The target was a bacterial 2-iminobutanoate/2-iminopropanoate deaminase, an enzyme that hydrolyses reactive imine intermediates of amino acid metabolism. The site lay across two of its helices and the adjoining loops, a surface mixing charged and nonpolar side chains.

Target sequence: MRTFVTQGDGLPVWDSPISHAVVVNDICYLSGQLSIDSAGRHVPGSARQEAARAFDNLFAALAAAGFAREDLTFIDIAFIDLADLPEVNALYIALFAQGRRPARTIYQAAALPYGGRIKVMGVAIRDTAGQATTQA

Starting nanobody (VHH): QVQLVESGGGLVQAGGTLKLSCAASGSTISIYVMAWYRQAPGKQRELVASIFLSGDTKYADSVKGRFTISKDNAENTLYLRMNSLKPEDTAVYYCKALDYFRRGGEDYWGQGTQVTVSS

A model of the two together, with the target as the first chain:
Amino acid sequence: MRTFVTQGDGLPVWDSPISHAVVVNDICYLSGQLSIDSAGRHVPGSARQEAARAFDNLFAALAAAGFAREDLTFIDIAFIDLADLPEVNALYIALFAQGRRPARTIYQAAALPYGGRIKVMGVAIRDTAGQATTQA
Amino acid sequence: QVQLVESGGGLVQAGGTLKLSCAASGSTISIYVMAWYRQAPGKQRELVASIFLSGDTKYADSVKGRFTISKDNAENTLYLRMNSLKPEDTAVYYCKALDYFRRGGEDYWGQGTQVTVSS
């Protein structure tokens, strides 16, 4: 059974023909997020600023779907200009624990929606297997 | 995990200004949604202001225009500047870091700092 996440706290409300996330069992497929505010408007800035807002939106969608940041298994980051990679990497490195970072792909796109500089998407998987609660 | 210690509370006359600080250690605040909450005597704890990774802010209606939340990632410190203080702002103010890292993860709280506004 599929669960379609179309709204939630902190998520933009816009006319895009998408769900913010689709959940199938313990797998969460996240739509791409850009530097978009709650009113659905693109907020331009430096690549780091746009990435931070895009990740805020991605994490809000993740939470609305019942997943956590540590569940992120795959991250896709589209850049309009790959010269921005070091700036965005500085943020990215802080967002995920060393040794537990998701698989990642990065590329330069010809264009992004709204004239954005950064678009992020991901896939999250949560563990439903029984585990000893005291051993993490 | 992050440890949070508030400071800067005290007694101030109505109309005055006060700046709260929340020093963080153990982790960088740049990866959390950070917030200030307050709890007045006989009332439930309420959100005062929050600041997101992007720097976006959100304020309770009762403080909007008077309070400013900010952070300094280099100093690993969250701030709340409170202007035009009123007696109803009297409360214990708490710093909070929202933990989206783990499912069922706990948010991190400071111990609180008392703000008292006299008429």
């Amino acid at each position: 059974m599929r669960t379609f996440v179309t709204q939630g706290d902190g998520l933009p409300v816009w006319d895009s023909p998408i769900s913010h996330a689709v959940v199938v069992n313990d797998i969460c497929y996240l739509s791409g997020q850009l530097s978009i505010d709650s009113a659905g408007r693109h907020v331009p800035g430096s690549a780091r600023q746009e990435a931070a807002r895009a990740f805020d939106n991605l994490f809000a969608a993740l939470a609305a779907a019942g997943f956590a940041r540590e569940d992120l298994t795959f991250i896709d980051i589209a850049f309009i200009d790959l010269a921005d990679l070091p700036e965005v990497n500085a943020l990215y490195i802080a967002l995920f624990a060393q040794g537990r970072r998701p698989a990642r792909t990065i590329y330069q796109a010809a264009a992004l929606p709204y004239g954005g500089r950064i678009k992020v998407m991901g896939v999250a998987i949560r563990d439903t297997a029984g585990q000893a609660t005291t051993q993490a | 995990q992050v440890q949070l210690v508030e400071s800067g509370g005290g007694l101030v006359q109505a109309g005055g200004t006060l700046k709260l600080s929340c020093a963080a250690s153990g982790s960088t605040i740049s990866i959390y949604v950070m917030a200030w909450y307050r709890q007045a005597p006989g009332k439930q704890r309420e959100l005062v202001a929050s600041i997101f990774l992007s720097g976006d802010t959100k304020y309770a209606d009762s403080v909007k225009g008077r309070f400013t939340i900010s952070k300094d990632n280099a100093e690993n410190t969250l701030y709340l500047r409170m202007n035009s203080l009123k007696p109803e702002d009297t409360a214990v103010y708490y710093c909070k870091a929202l933990d989206y890292f783990r499912r069922g993860g706990e948010d991190y709280w400071g111990q609180g700092t008392q703000v008292t506004v006299s008429s």

All structures and binding outcomes here were computed, with no affinity measurements behind them. Residues are numbered sequentially along each chain, not by an antibody scheme. Every substitution was in the nanobody, and each mutant was built on and compared with the template, the best design up to that point.

## Mutant 1: L53F+F101I

L53F+F101I was predicted to impair binding. In the template, L53 in CDR2 lay against target D56 and F59, while F101 in CDR3 rested on target R69. The mutant could not be placed confidently, so its contacts were unknown. A rigid ring at 53 or a β-branched chain at 101 may have fitted poorly.

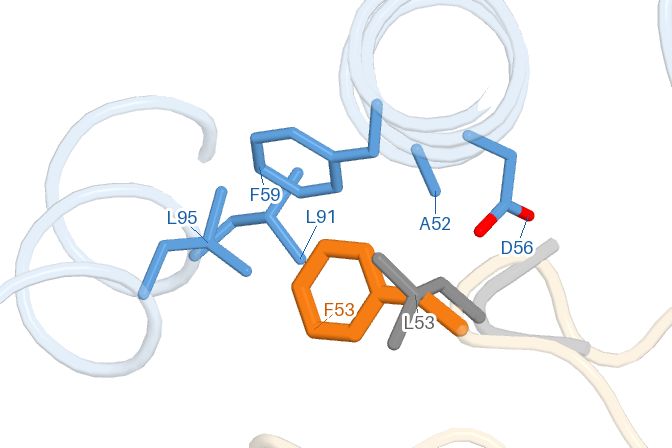
Binder L53F near target D56, F59 and L95, with the old side chain gray, the new one orange and target residues blue. These views use one predicted model apiece and draw its polar contacts as dashes; a bond that most other predictions lack is treated as absent in the text.

## Mutant 2: I31D

Predicted affinity was lower with I31D. This CDR1 isoleucine had packed against target A94 and L95, with a backbone hydrogen bond to target R69. No dependable binding mode emerged for the aspartate, plausibly because a carboxylate is costly to strip of water beside nonpolar residues.

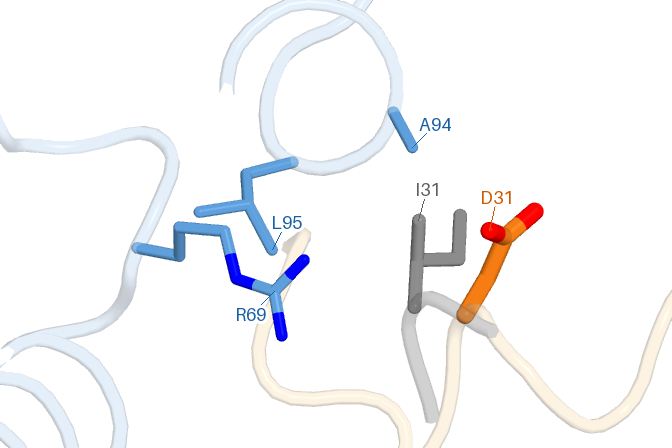
Binder I31D with target R69, A94 and L95.

## Mutant 3: L53S+D56N

With L53S+D56N, both in CDR2, predicted affinity fell and the pose became uncertain. Serine offered little of the surface leucine had laid on target F59. Asparagine lacked the charge that let binder D56 form a salt bridge with target R53. Either loss could have been responsible.

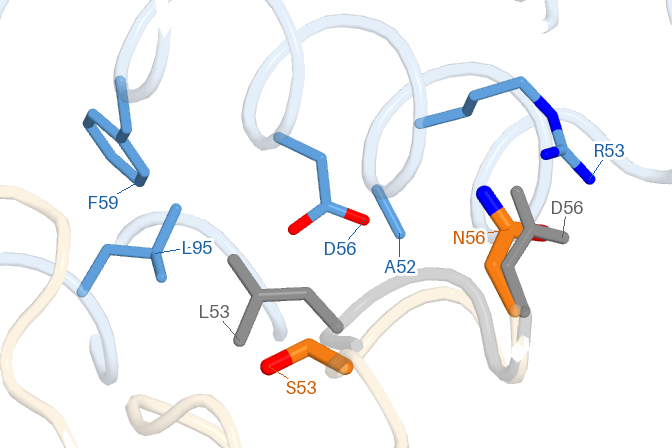
Binder L53S+D56N, overlaid on the template's pose, with target R53, D56 and F59.

## Mutant 4: Y100W+R102A

The CDR3 pair Y100W+R102A was predicted to impair binding. Binder Y100 had touched target A63 and made a main-chain hydrogen bond with target R69, while binder R102 leaned on target E70. The mutant's placement was unreliable, leaving open whether the bulkier ring or the shortened side chain mattered more.

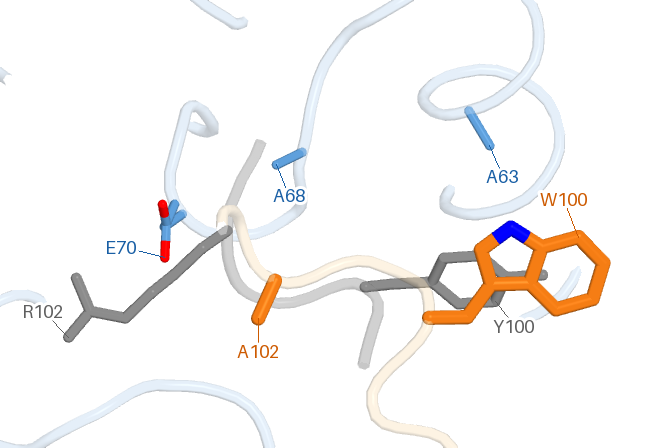
Binder Y100W+R102A with target A63, A68 and E70.

## Mutant 5: S54N+F101T

S54N+F101T gave lower predicted affinity, without a well-defined complex. In CDR2, S54 had sat against target R53 and hydrogen-bonded to target D56 through both backbone and side chain. Asparagine may have been too large there, while threonine at 101 offered less surface to target R69.

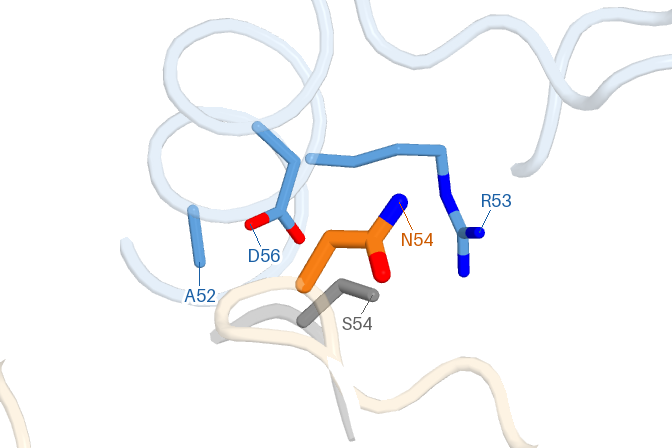
Binder S54N, overlaid on the template's pose, with target A52, R53 and D56.

## Mutant 6: D56S+R103Y

Binding was predicted to be impaired by D56S+R103Y. Binder R103 in CDR3 had formed a salt bridge with target D71, packed on target A68 and R126, and hydrogen-bonded to the target D127 backbone. Binder D56 had paired with target R53. Removing both charges may explain why no convincing pose was found.

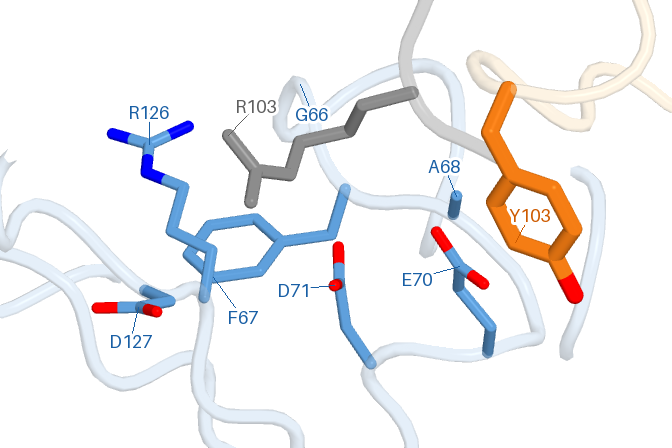
Binder R103Y, overlaid on the template's pose, with target A68, D71, R126 and D127.

## Mutant 7: I31F+F52N

Predicted affinity dropped with I31F+F52N, and the binding geometry was unresolved. A ring at 31 may have crowded target A94 and L95. Asparagine at 52, in CDR2, removed the aromatic surface that had rested on target D56. The two effects could not be separated.

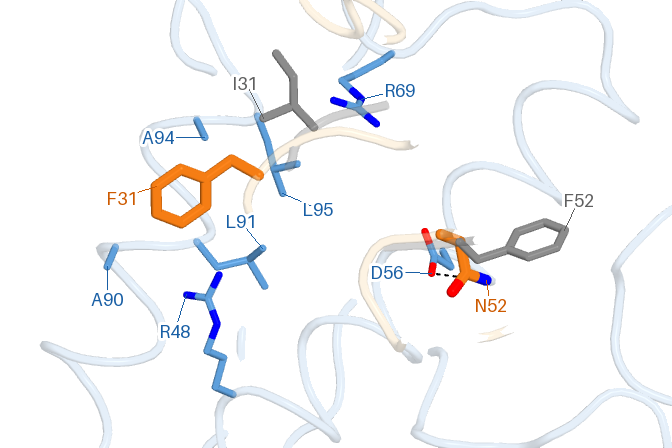
Binder I31F+F52N with target D56, R69, A94 and L95.

## Mutant 8: I31V+S54T

I31V+S54T was predicted to impair binding, although both substitutions were conservative. Valine shortened the reach toward target A94 and L95, and threonine added a methyl group near target R53 and D56. The complex was not confidently modelled, so a tight fit at either spot remained a conjecture.

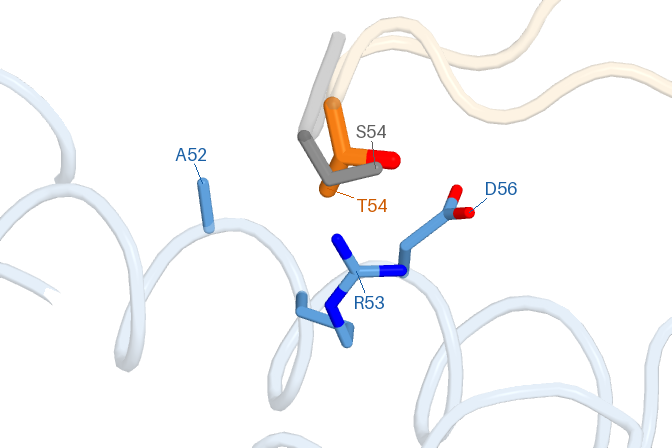
Binder S54T with target A52, R53 and D56.

## Mutant 9: L53I+R103Y

For L53I+R103Y, predicted affinity was lower and no trustworthy pose emerged. Isoleucine kept leucine's nonpolar character near target F59 but branched closer to the backbone. Tyrosine again could not form a salt bridge with target D71, though R103Y was never tested alone.

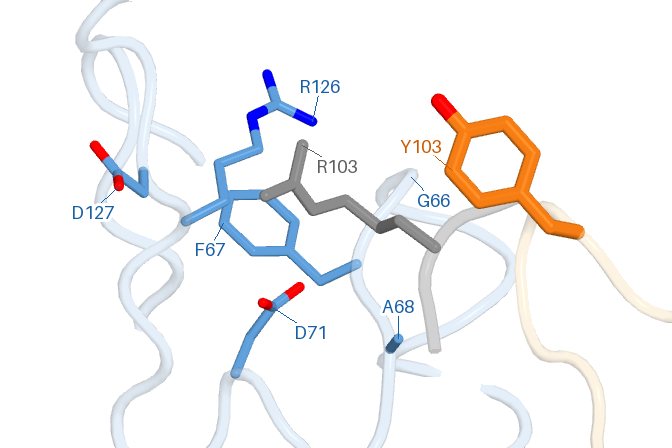
Binder R103Y, overlaid on the template's pose, with target A68, D71, R126 and D127.

## Mutant 10: S54G

Predicted affinity was higher with S54G. Glycine gave up serine's side-chain hydrogen bond, but its backbone bonded to both target R53 and D56. Since asparagine and threonine had appeared in poorer mutants, the likely lesson was that this position favored close main-chain approach.

Contacts shifted elsewhere too. Binder D99 gained a salt bridge with target R69, and binder I31 and Y100 lost their backbone bonds to that arginine. Binder F101 picked up target F59 and switched its main-chain bond from target E70 to R69. This mutant became the template.

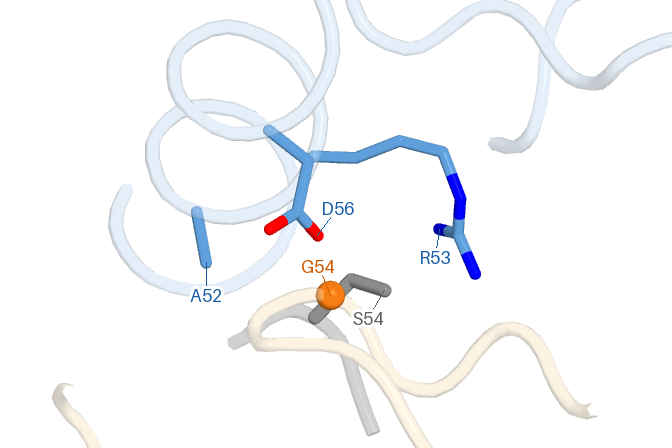
Binder S54G with target A52, R53 and D56.

## Mutant 11: D56N+D99F

D56N+D99F was predicted to impair binding relative to the S54G template. It removed two acids, binder D56 paired with target R53 and binder D99, in CDR3, paired with target R69. The pose was uncertain, but the result was consistent with this arginine-bearing surface favoring negative partners.

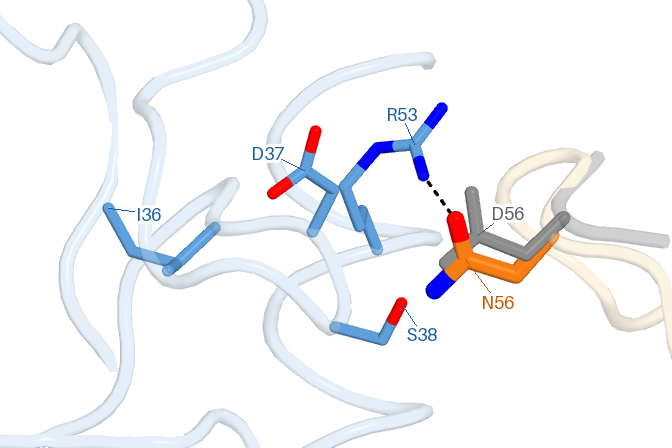
Binder D56N with target I36, D37, S38 and R53.

## Mutant 12: G55K+D99E

With G55K+D99E, predicted affinity was much lower, and the nanobody had no reliable placement. G55 in CDR2 had made no consistent target contact, and glutamate at 99 preserved the charge facing target R69. Lysine might have been repelled by target R53, but the known contacts did not explain so large a drop.

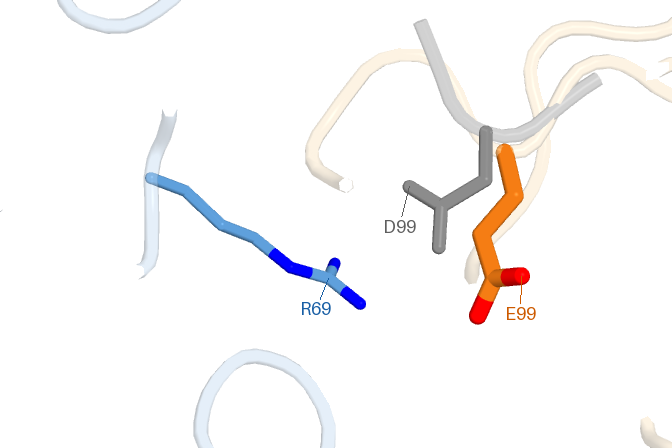
Binder D99E with target R69.

## Mutant 13: L53M+F101E

L53M+F101E was predicted to improve binding. Where leucine had packed only on target D56 in the template, methionine reached target F55, F59 and L95 as well, keeping the backbone bond to target D56. Its flexible, unbranched chain probably suited this patch better than phenylalanine, isoleucine or serine.

Binder E101 gave up phenylalanine's contact with target F59 but lay along target R69 and formed a salt bridge with it, as binder D99 lost its own. The main-chain bond from 101 returned to target E70. Binder Y100 regained target A63 and R69, and binder F52 regained target D56. Neither substitution could be credited alone, and both joined S54G in the template.

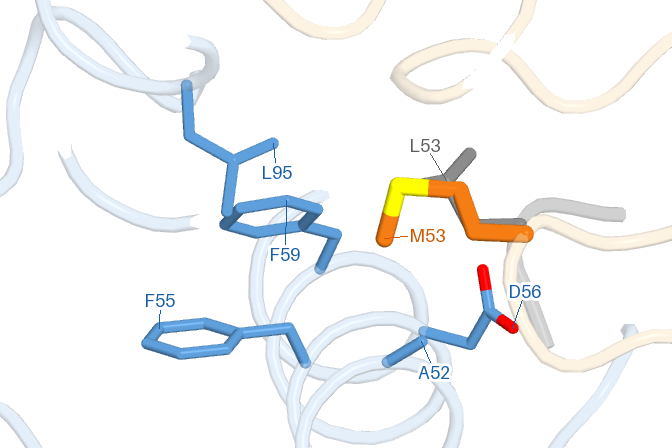
Binder L53M with target A52, F55, D56, F59 and L95.

## Mutant 14: G55E+Y100R

Predicted affinity was much higher with G55E+Y100R. Like tyrosine, binder R100 packed on target F59 and kept the main-chain bond to target R69. It lost target A63 but added a salt bridge with target D56, apparently at a tolerable cost from the nearby positive charge of target R69. Binder M53 also gained target A52.

G55 had only grazed target R53, and E55 made no persistent contact, so any contribution was presumably indirect, perhaps through longer-range electrostatics. Both substitutions were carried forward.

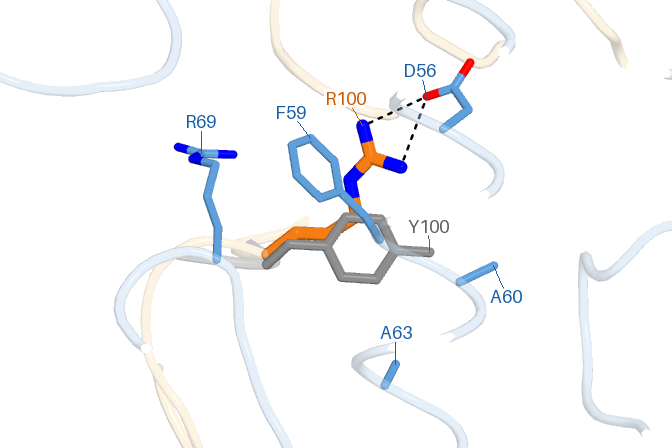
Binder Y100R with target D56, F59, A63 and R69.

## Mutant 15: F52L+R100V

F52L+R100V was predicted to impair binding sharply. Binder L52 still touched target D56, and binder V100 kept the main-chain bond to target R69. However, the salt bridge from 100 to target D56 and its packing on target F59 vanished. Binder M53 lost target A52, and binder R103 lost packing on target F67 and D71. This pointed to R100 as important, although F52L could have contributed. The template was retained.

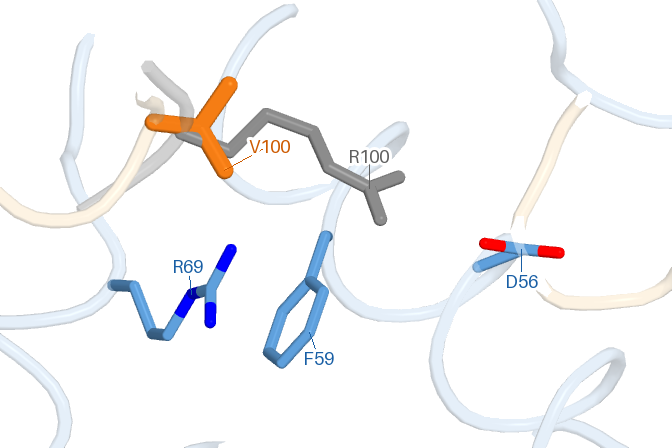
Binder R100V with target D56, F59 and R69.

## What the predictions favored

The best design was mutant 14, carrying L53M+S54G+G55E+Y100R+F101E. It had a confidently modelled interface and much higher predicted affinity than the starting nanobody.

Final sequence: QVQLVESGGGLVQAGGTLKLSCAASGSTISIYVMAWYRQAPGKQRELVASIFMGEDTKYADSVKGRFTISKDNAENTLYLRMNSLKPEDTAVYYCKALDRERRGGEDYWGQGTQVTVSS

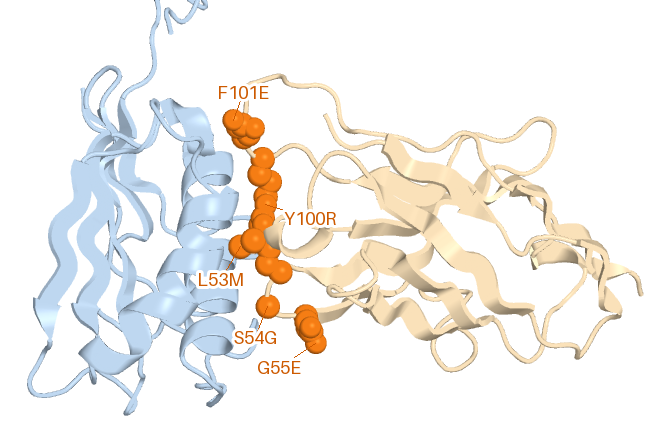
The final complex, with the target pale blue, the binder pale orange and side chains that differ from the start as orange spheres.

In CDR2, the predictions favored a long, flexible nonpolar side chain at 53, reaching target A52, F55, F59 and L95. Beside it, they favored glycine at 54, with its backbone bonded to target R53 and D56. Binder F52 and, in CDR1, I31 supplied further packing against target D56 and the A94/L95 patch, respectively.

Around this core, they favored complementary charges: binder D56 with target R53, binder R100 with target D56, binder E101 with target R69, and binder R103 with target D71. Main-chain bonds from binder 100 and 101 to target R69 and E70 also held CDR3.

The clearest thing to avoid was an acid at binder 31. Evidence from paired substitutions also argued, less firmly, against larger residues at 54, aromatic, β-branched or small polar ones at 53, lysine at 55, and removing the charge at 56, 100 or 103.